Client: My target is a DUF2262 domain-containing protein from Paenibacillus, possibly just one domain of it: MNNVEIQDEFWGMIVKDRDIDLYTCRKLLKGEEIEVAFMPDEDDLHEVIEYAKEIFSHLEENDMAFREYAADEVLNHCREYIVEGAVITKEELANRMWIESFSVGSGKSFDLSYNDDGICGNHIIMVFVDEQGEPCGVDIAG

My starting design is a 63-residue minibinder: MTQQEYKRLLMEYVDFSDREEMELATEAFKLLMKRAGFTPKEAAEYLIESGDYLEVYKEVKAL

Modelled complex:
């Protein structure tokens, strides 16, 4: 299978999906390999790739803040997804989360997908972040 | 609306376990709204009834 491939000095090899305007690469974040998705829509792909570096840098410094936000939201509004018998604090959930991927869209908005060490079973905790860099919602995928 | 806003709105109607499927469905959902004039509910229901997000995407992309 052969898709369009773009080599970027920071991101490495970026691969375009065959069917839609979705571009992906893999990158190490704090020693963990994550998937990064770029969704340029009507924006210039290179602009999306560039401001995704700002987002990546922000995640390197502030990931715990997003995990704490997500953990609080899950415990207050999404408890039905927590596996039966689990007793967990916000701090415990946040500390057991790690980022699997993030997706960057138009306007510098992005979403994060977190693995949670099985606390929510096979589900993924998603955090949505607005154009100002503020977390603005959590959803459970899966 | 941003890509993420479309995605969150779609997730009010549809559940996903796969990022690629989610992104594809979001693209189709967005185009149903922008090019076919669907409300969010109409677009989401159309995707659910279709069961084939790629087919819907190709259809609305051609509009």
């Amino acid at each position: 299978m052969n898709n369009v491939e773009i080599q970027d000095e920071f991101w490495g090899m970026i691969v375009k999906d065959r069917d839609i305007d979705l571009y992906t690469c893999r990158k190490l974040l704090k020693g963990e390999e994550i998937e990064v998705a770029f969704m340029p829509d009507e924006d210039d792909l290179h602009e999306v790739i560039e401001y995704a570096k700002e987002i990546f840098s922000h995640l390197e410094e502030n990931d715990m803040a997003f995990r704490e936000y997500a953990a609080d939201e899950v415990l207050n509004h999404c408890r039905e997804y927590i596996v039966e018998g689990a007793v967990i604090t916000k701090e415990e959930l946040a500390n057991r989360m790690w980022i699997e991927s993030f997706s960057v869209g138009s306007g510098k908005s992005f979403d994060l997908s977190y693995n949670d060490d099985g606390i929510c079973g096979n589900h993924i905790i998603m955090v949505f972040v607005d154009e100002q860099g503020e977390p603005c919602g959590v959803d459970i995928a899966g | 609306m941003t890509q993420q806003e479309y995605k969150r709105l779609l997730m009010e109607y549809v559940d996903f376990s796969d990022r690629e499927e989610m992104e594809l469905a979001t693209e189709a959902f967005k185009l149903l709204m922008k090019r076919a004039g669907f409300t969010p509910k109409e677009a989401a229901e159309y995707l659910i009834e279709s069961g084939d997000y790629l087919e819907v995407y190709k259809e609305v992309k051609a509009l």

How does it sit?

Consultant: The structures and outcomes here come from prediction rather than measurement, and real binding may differ. The binder's first two helices lie across the target's strands, around S103, D111, M126 and F128. Its fourth helix reaches an acidic target loop at D19 and I20.

Client: Is R19→K with E23→S something I'd regret ordering, binding-wise?

Consultant: Probably; predicted binding gets much worse. Binder R19 hydrogen-bonds to target S101 and S113 and forms a salt bridge with D111, while binder E23 hydrogen-bonds to S103. With both replaced, no reliable bound arrangement emerges, and I can't divide the blame.

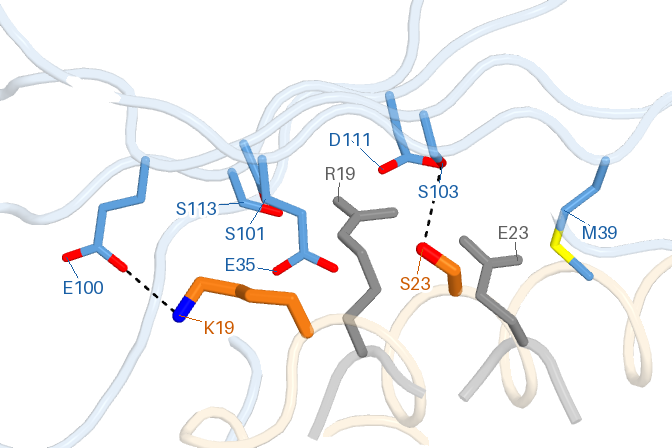
R19→K and E23→S near target S101, S103, D111 and S113, with old side chains gray, new ones orange and target residues blue. The close-ups each come from a single predicted structure, whose polar contacts are dashed; only those that persist from model to model count as bonds in the text.

Client: Which direction does predicted binding move with L54→R?

Consultant: Upward. The leucine in helix 4 simply rests against target D19. Arginine keeps that contact and forms salt bridges with D17 and D19, which apparently outweigh the nearby positive charge of target R18. This variant becomes the template, the design that further substitutions build on and are compared with.

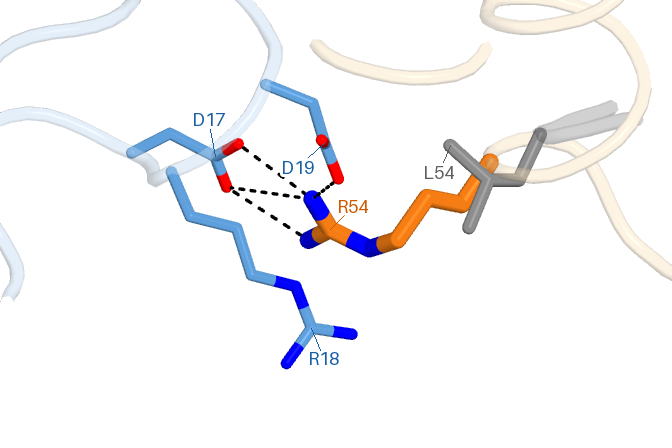
L54→R beside target D17, R18 and D19.

Client: Tell me whether the R8→V, D15→Y variant gains or loses predicted affinity.

Consultant: It loses a great deal. In the template, R8 lies against target F128 and pairs with D139, while binder D15 hydrogen-bonds to the backbone of G142. Neither replacement keeps a stable contact. The binder shifts, also breaking its K7 salt bridge to target D111.

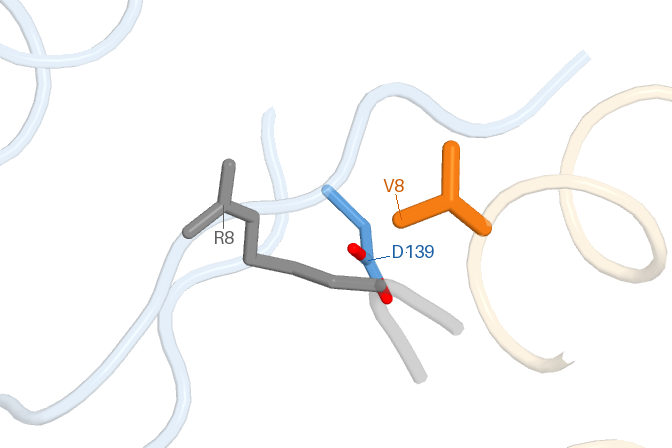
R8→V near target D139, with the old binder laid onto the new pose.

Client: I'm worried F16→M with E20→I might wreck binding. Should I be?

Consultant: No, they are expected to enhance it. Binder E20 sits near another negative charge, target E35, whereas isoleucine packs against E35 and T24. Relieving that repulsion plausibly helps, though the substitutions aren't separated. In the binder's loop, M16 gives up a backbone hydrogen bond to target G142 and only grazes it. Both enter the template.

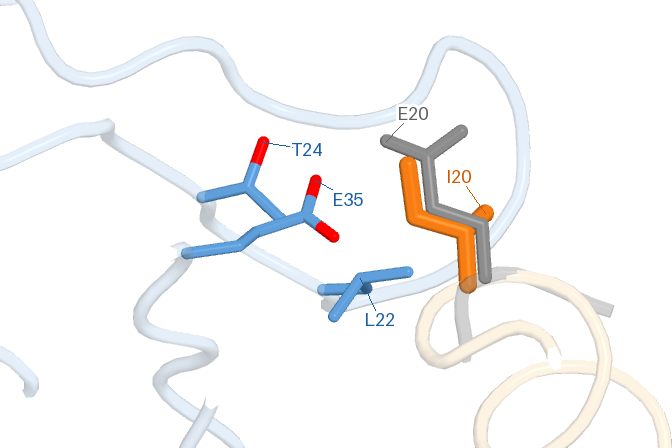
E20→I beside target L22, T24 and E35.

Client: Would I regret ordering R19→K, E23→A and E27→D together?

Consultant: Probably; predicted binding falls sharply. The template's R19 and E23 bond to the target's strand serines, and its E27 lies against target I20 and M39. Shortening all these helix 2 side chains leaves no dependable pose, so there are no new contacts to interpret.

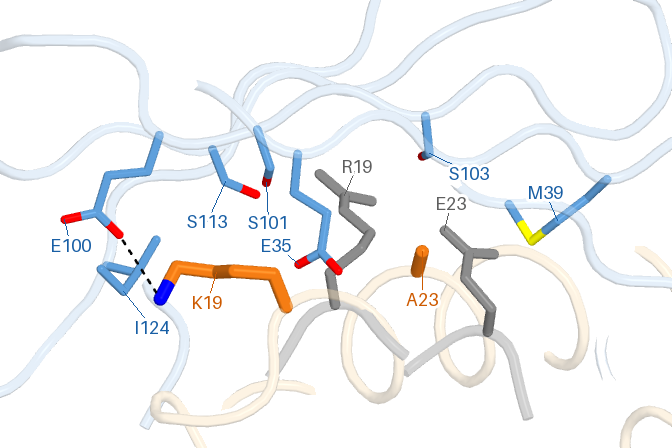
R19→K and E23→A near target M39, S101, S103 and S113.

Client: Which way does predicted binding go with Q4→A, E27→M and K58→E?

Consultant: Steeply downward. Binder Q4 hydrogen-bonds to target S109 and D111, which alanine's side chain cannot do. M27 loses the contact with target M39, and E58 puts a negative charge beside target D19. Any of these could contribute.

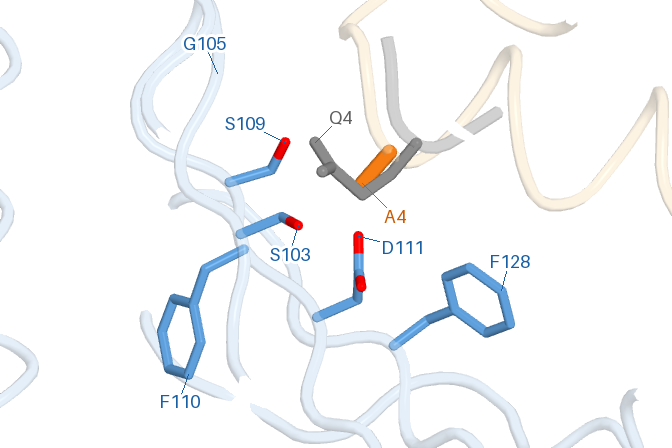
Q4→A near target S109, F110, D111 and F128.

Client: Does R19→K alone gain or lose predicted affinity?

Consultant: It loses heavily. Lysine keeps the charge but pairs with target E100, abandoning arginine's bonds to S101, S113 and D111, and the binder shifts. I infer that arginine's broad, flat tip supports a network here that lysine's single amino group cannot.

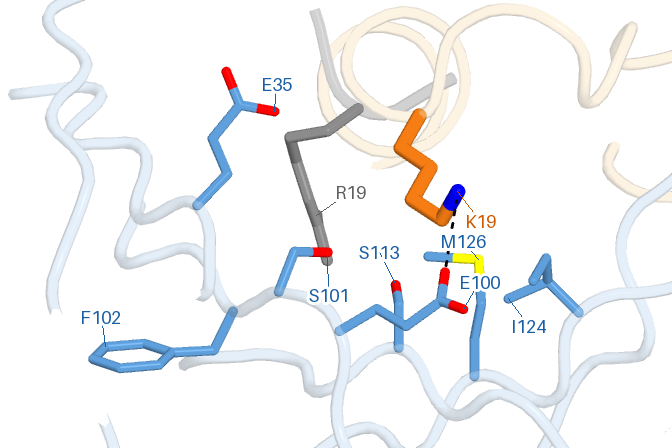
R19→K near target E35, E100, S101 and S113.

Client: Should I worry about T2→I, M22→Q and Y57→M?

Consultant: Yes, binding is predicted to worsen. Binder I2 loses threonine's light touch on target S109. Q22 stays against target M126 and adds a hydrogen bond to S113, while M57 keeps target I20 and adds M39. The binder shifts and its Q4 leaves S109, but this mix of gains and losses points to no single cause.

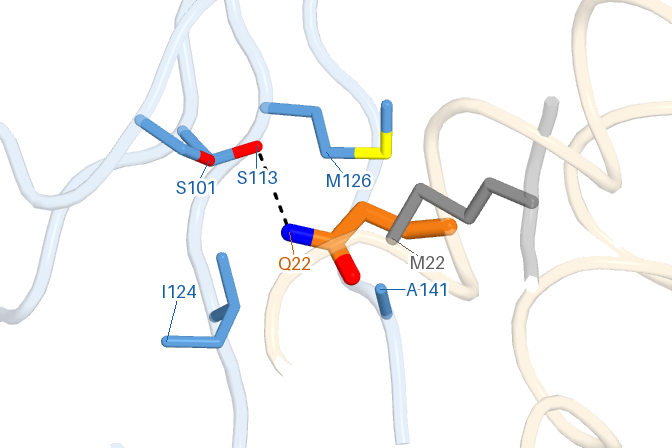
M22→Q near target S113, I124 and M126.

Client: Is M16→P an order I'd regret?

Consultant: Probably; modelled binding gets worse. Proline nestles against target I124, A141 and G142, where methionine makes only glancing contact. However, the binder moves, and its Q4 trades target S109 and F110 for V138 and D139. Closer local packing may not pay for that rearrangement.

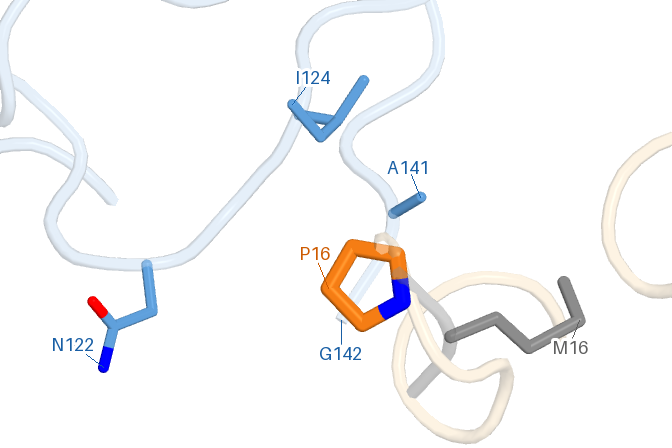
M16→P near target I124, A141 and G142, with the old binder laid onto the new pose.

Client: Where does predicted binding head with R8→Y and K58→Q?

Consultant: Far downward, with no convincing pose. Tyrosine cannot replace binder R8's salt bridge to target D139, and glutamine removes a positive charge beside target D19. Both losses could matter on so acidic a surface, but neither is isolated.

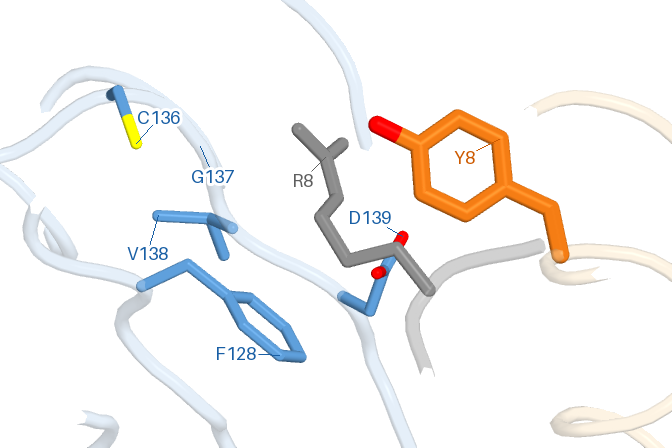
R8→Y near target F128, C136 and D139, with the variant laid onto the earlier design's pose.

Client: Tell me whether R19→D gains or loses predicted affinity.

Consultant: It loses affinity in the model. Aspartate forfeits arginine's network and sits near the target's negative E35 and E100, and the binder shifts. Yet the drop is smaller than with lysine, which charge doesn't explain. What both substitutions share is the loss of arginine's bonds.

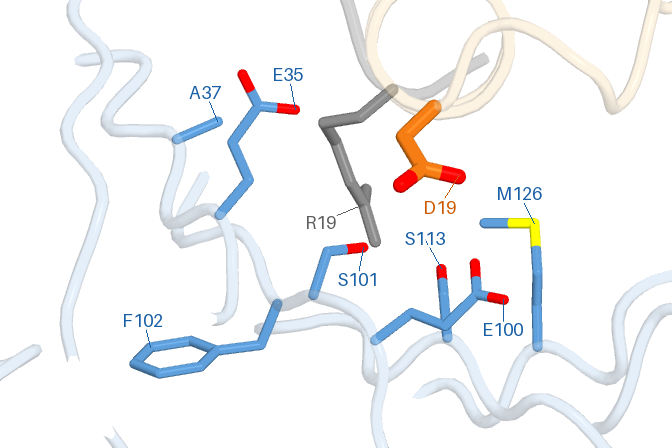
R19→D near target E35, E100, S101 and S113.

Client: I'm worried about combining K7→L, M16→P and T26→V. Should I be?

Consultant: No, binding is predicted to improve. Binder L7 gives up the salt bridge to target D111 but stays on F128. P16 packs against I124, A141 and G142. V26 brushes D111, M126 and F128, where threonine has no lasting contact.

The binder resettles: its M11 backbone bonds to target G142, its E12 bonds to Y81, and its R19 now only skims E100 and S101. Since proline alone scores worse, the gain seems to need one or both partners, perhaps because they suit the hydrophobic patch around F128. All three join the template.

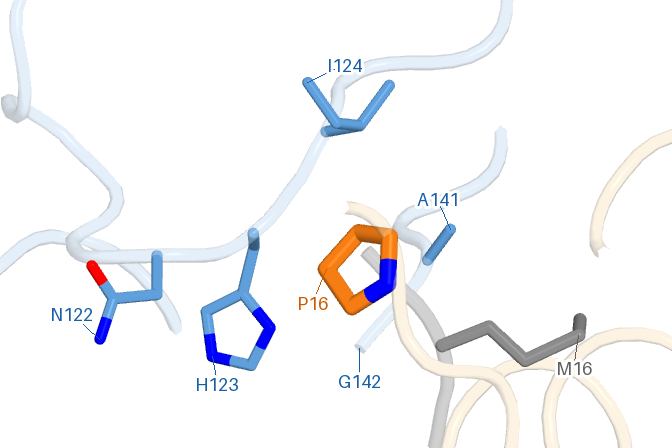
M16→P near target N122, I124, A141 and G142, with the old binder laid onto the new pose.

Client: Would I regret V14→N with Y57→L?

Consultant: Probably; computed binding is far weaker. Binder position 14 grazes target G142 either way. Y57, however, spans target I20, D21 and M39 and hydrogen-bonds to the D21 backbone, while leucine retains only I20. Binder E23 also loses its serine bonds. The tyrosine is the likelier cause, though that is unproven.

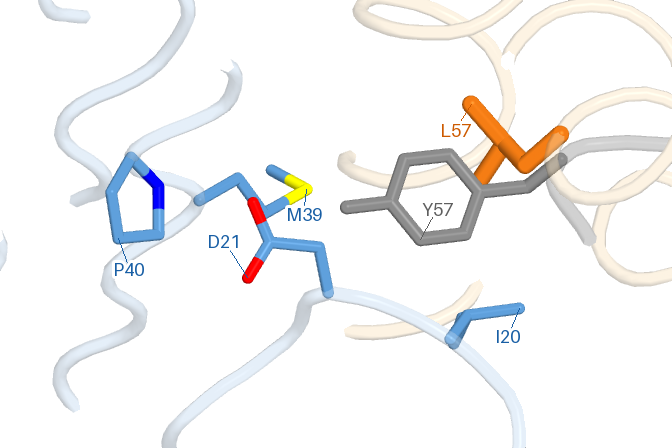
Y57→L near target I20, D21, M39 and P40.

Client: Which direction does predicted binding take with V26→T, K34→Q and K58→Y?

Consultant: Sharply downward, and no trustworthy pose remains. Binder position 26 turns polar again beside target M126 and F128, position 34 loses the charge that pairs with D41 and E42, and position 58 puts a bulky ring where lysine meets target I20. Their effects can't be untangled.

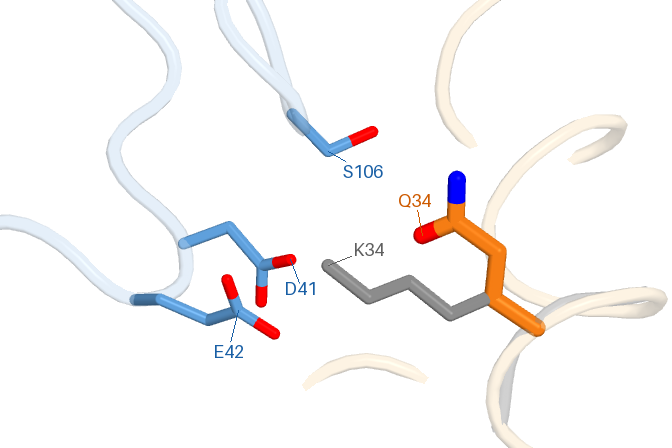
K34→Q near target D41, E42 and S106, with the variant laid onto the earlier design's pose.

Client: Does the E23→Q, R54→I variant gain or lose predicted affinity?

Consultant: It loses a lot. Binder Q23 removes a like charge near target D111, but exchanges hydrogen bonds to S103 and S113 for one to S101. I54 loses the salt bridges to D17 and D19 and only brushes target I20. That fits the earlier benefit of arginine, although glutamine may also cost something.

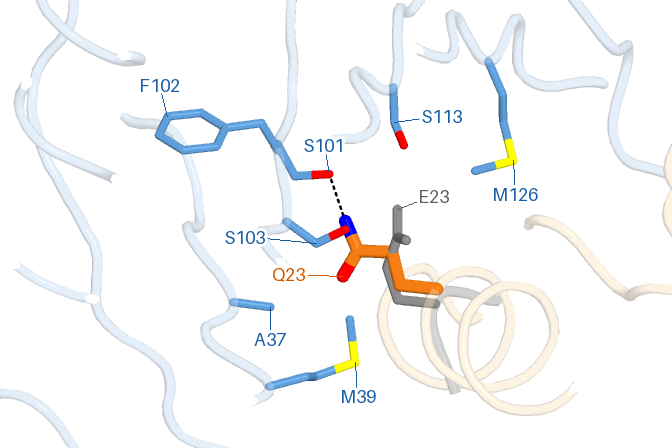
E23→Q near target S101, S103 and S113.

Client: Might M11→I, R19→K and I20→R wreck binding?

Consultant: Yes, it is predicted to worsen greatly. Binder I11 touches target M126 and A141 but loses the backbone bond to G142. K19 and R20 gain salt bridges to target E100 and E35, respectively, while binder P16 and M22 lose hold of I124. The new charge pairs apparently don't compensate.

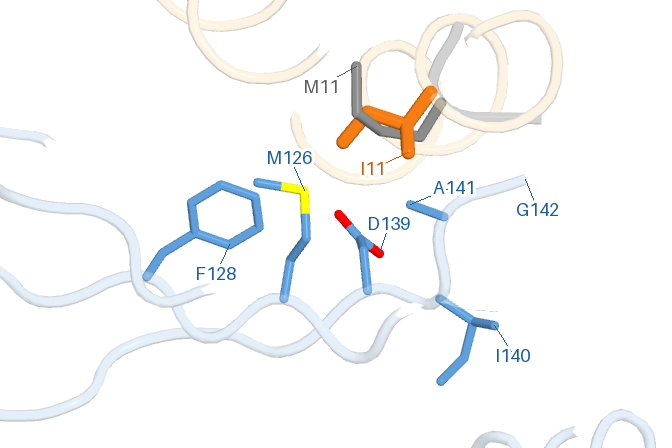
M11→I near target M126, A141 and G142.

Client: Is K34→Y something I'd regret?

Consultant: Probably; predicted binding gets worse. Binder K34 in helix 2 forms salt bridges with target D41 and E42, whereas tyrosine finds no steady partner. As the only substitution, it suggests that this acidic loop rewards positive charge.

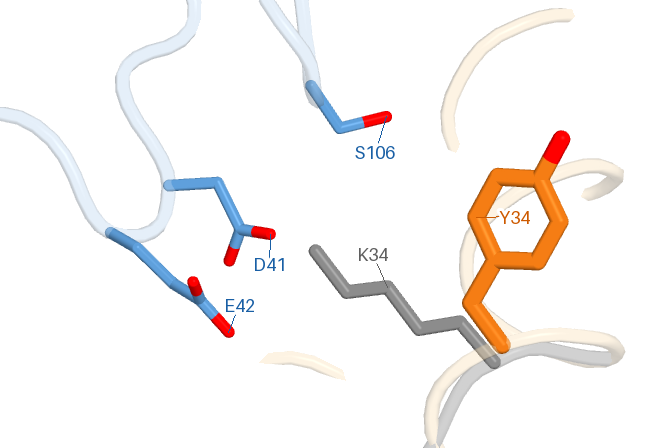
K34→Y near target D41, E42 and S106.

Client: Which way does predicted binding move with L24→P, R54→I and Y57→K?

Consultant: Far downward, with no credible pose. In the template, all three binder residues touch target I20. Proline may distort helix 2, isoleucine cannot pair with target D17 and D19, and lysine lacks the ring that spans D21 and M39. Each is a possible cause.

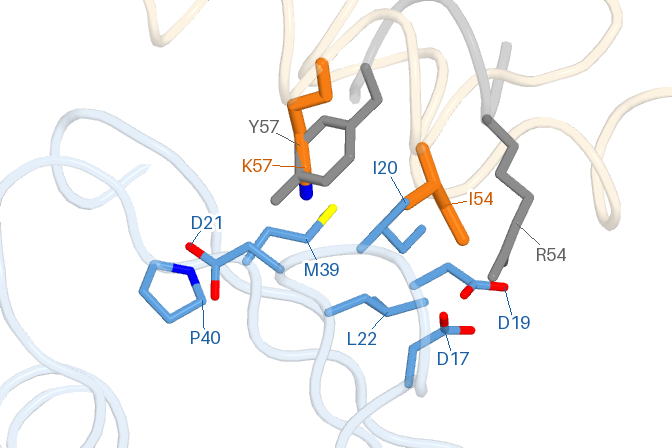
Y57→K and R54→I near target D17, D19, I20 and D21, with the variant laid onto the earlier design's pose.

Client: Which design comes out best overall?

Consultant: The template carrying K7→L, F16→P, E20→I, T26→V and L54→R. It is predicted to bind far better than the start, with a confidently modelled interface.

Its sequence is: MTQQEYLRLLMEYVDPSDRIEMELAVEAFKLLMKRAGFTPKEAAEYLIESGDYREVYKEVKAL

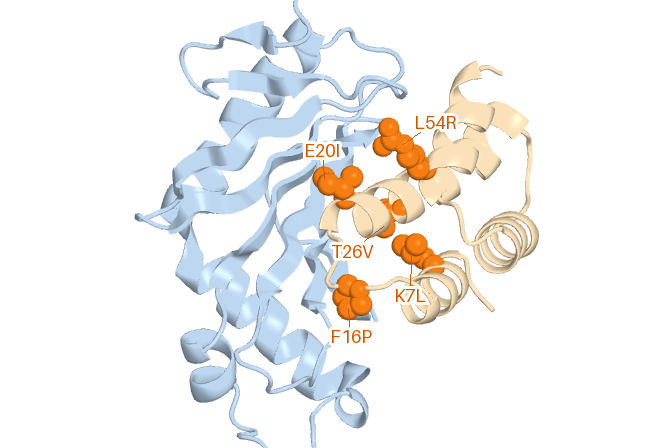
The whole final complex, with the target pale blue, the binder pale orange and side chains that differ from the start as orange spheres.

Client: So what does this target want from a binder?

Consultant: The predictions favor positive charges facing its acidic groups. The clearest cases are binder R54 against target D17 and D19, and K34 against D41 and E42. R8 against D139 fits too, though it never changes alone.

Over target I124, M126, F128 and A141, they favor nonpolar binder residues: L7, M11, P16, M22 and V26, with proline helping only in combination, if at all. They also favor uncharged binder I20 beside target E35, E23 bonding to target S103 and S113, and aromatic Y57 across target I20, D21 and M39, though that evidence comes from grouped substitutions.

They argue against stripping those positive charges, placing acids beside the target's acids without compensating bonds, or putting proline within helix 2. They also favor keeping binder R19: its final contacts are light, but every variant that replaces it fares worse, even with lysine.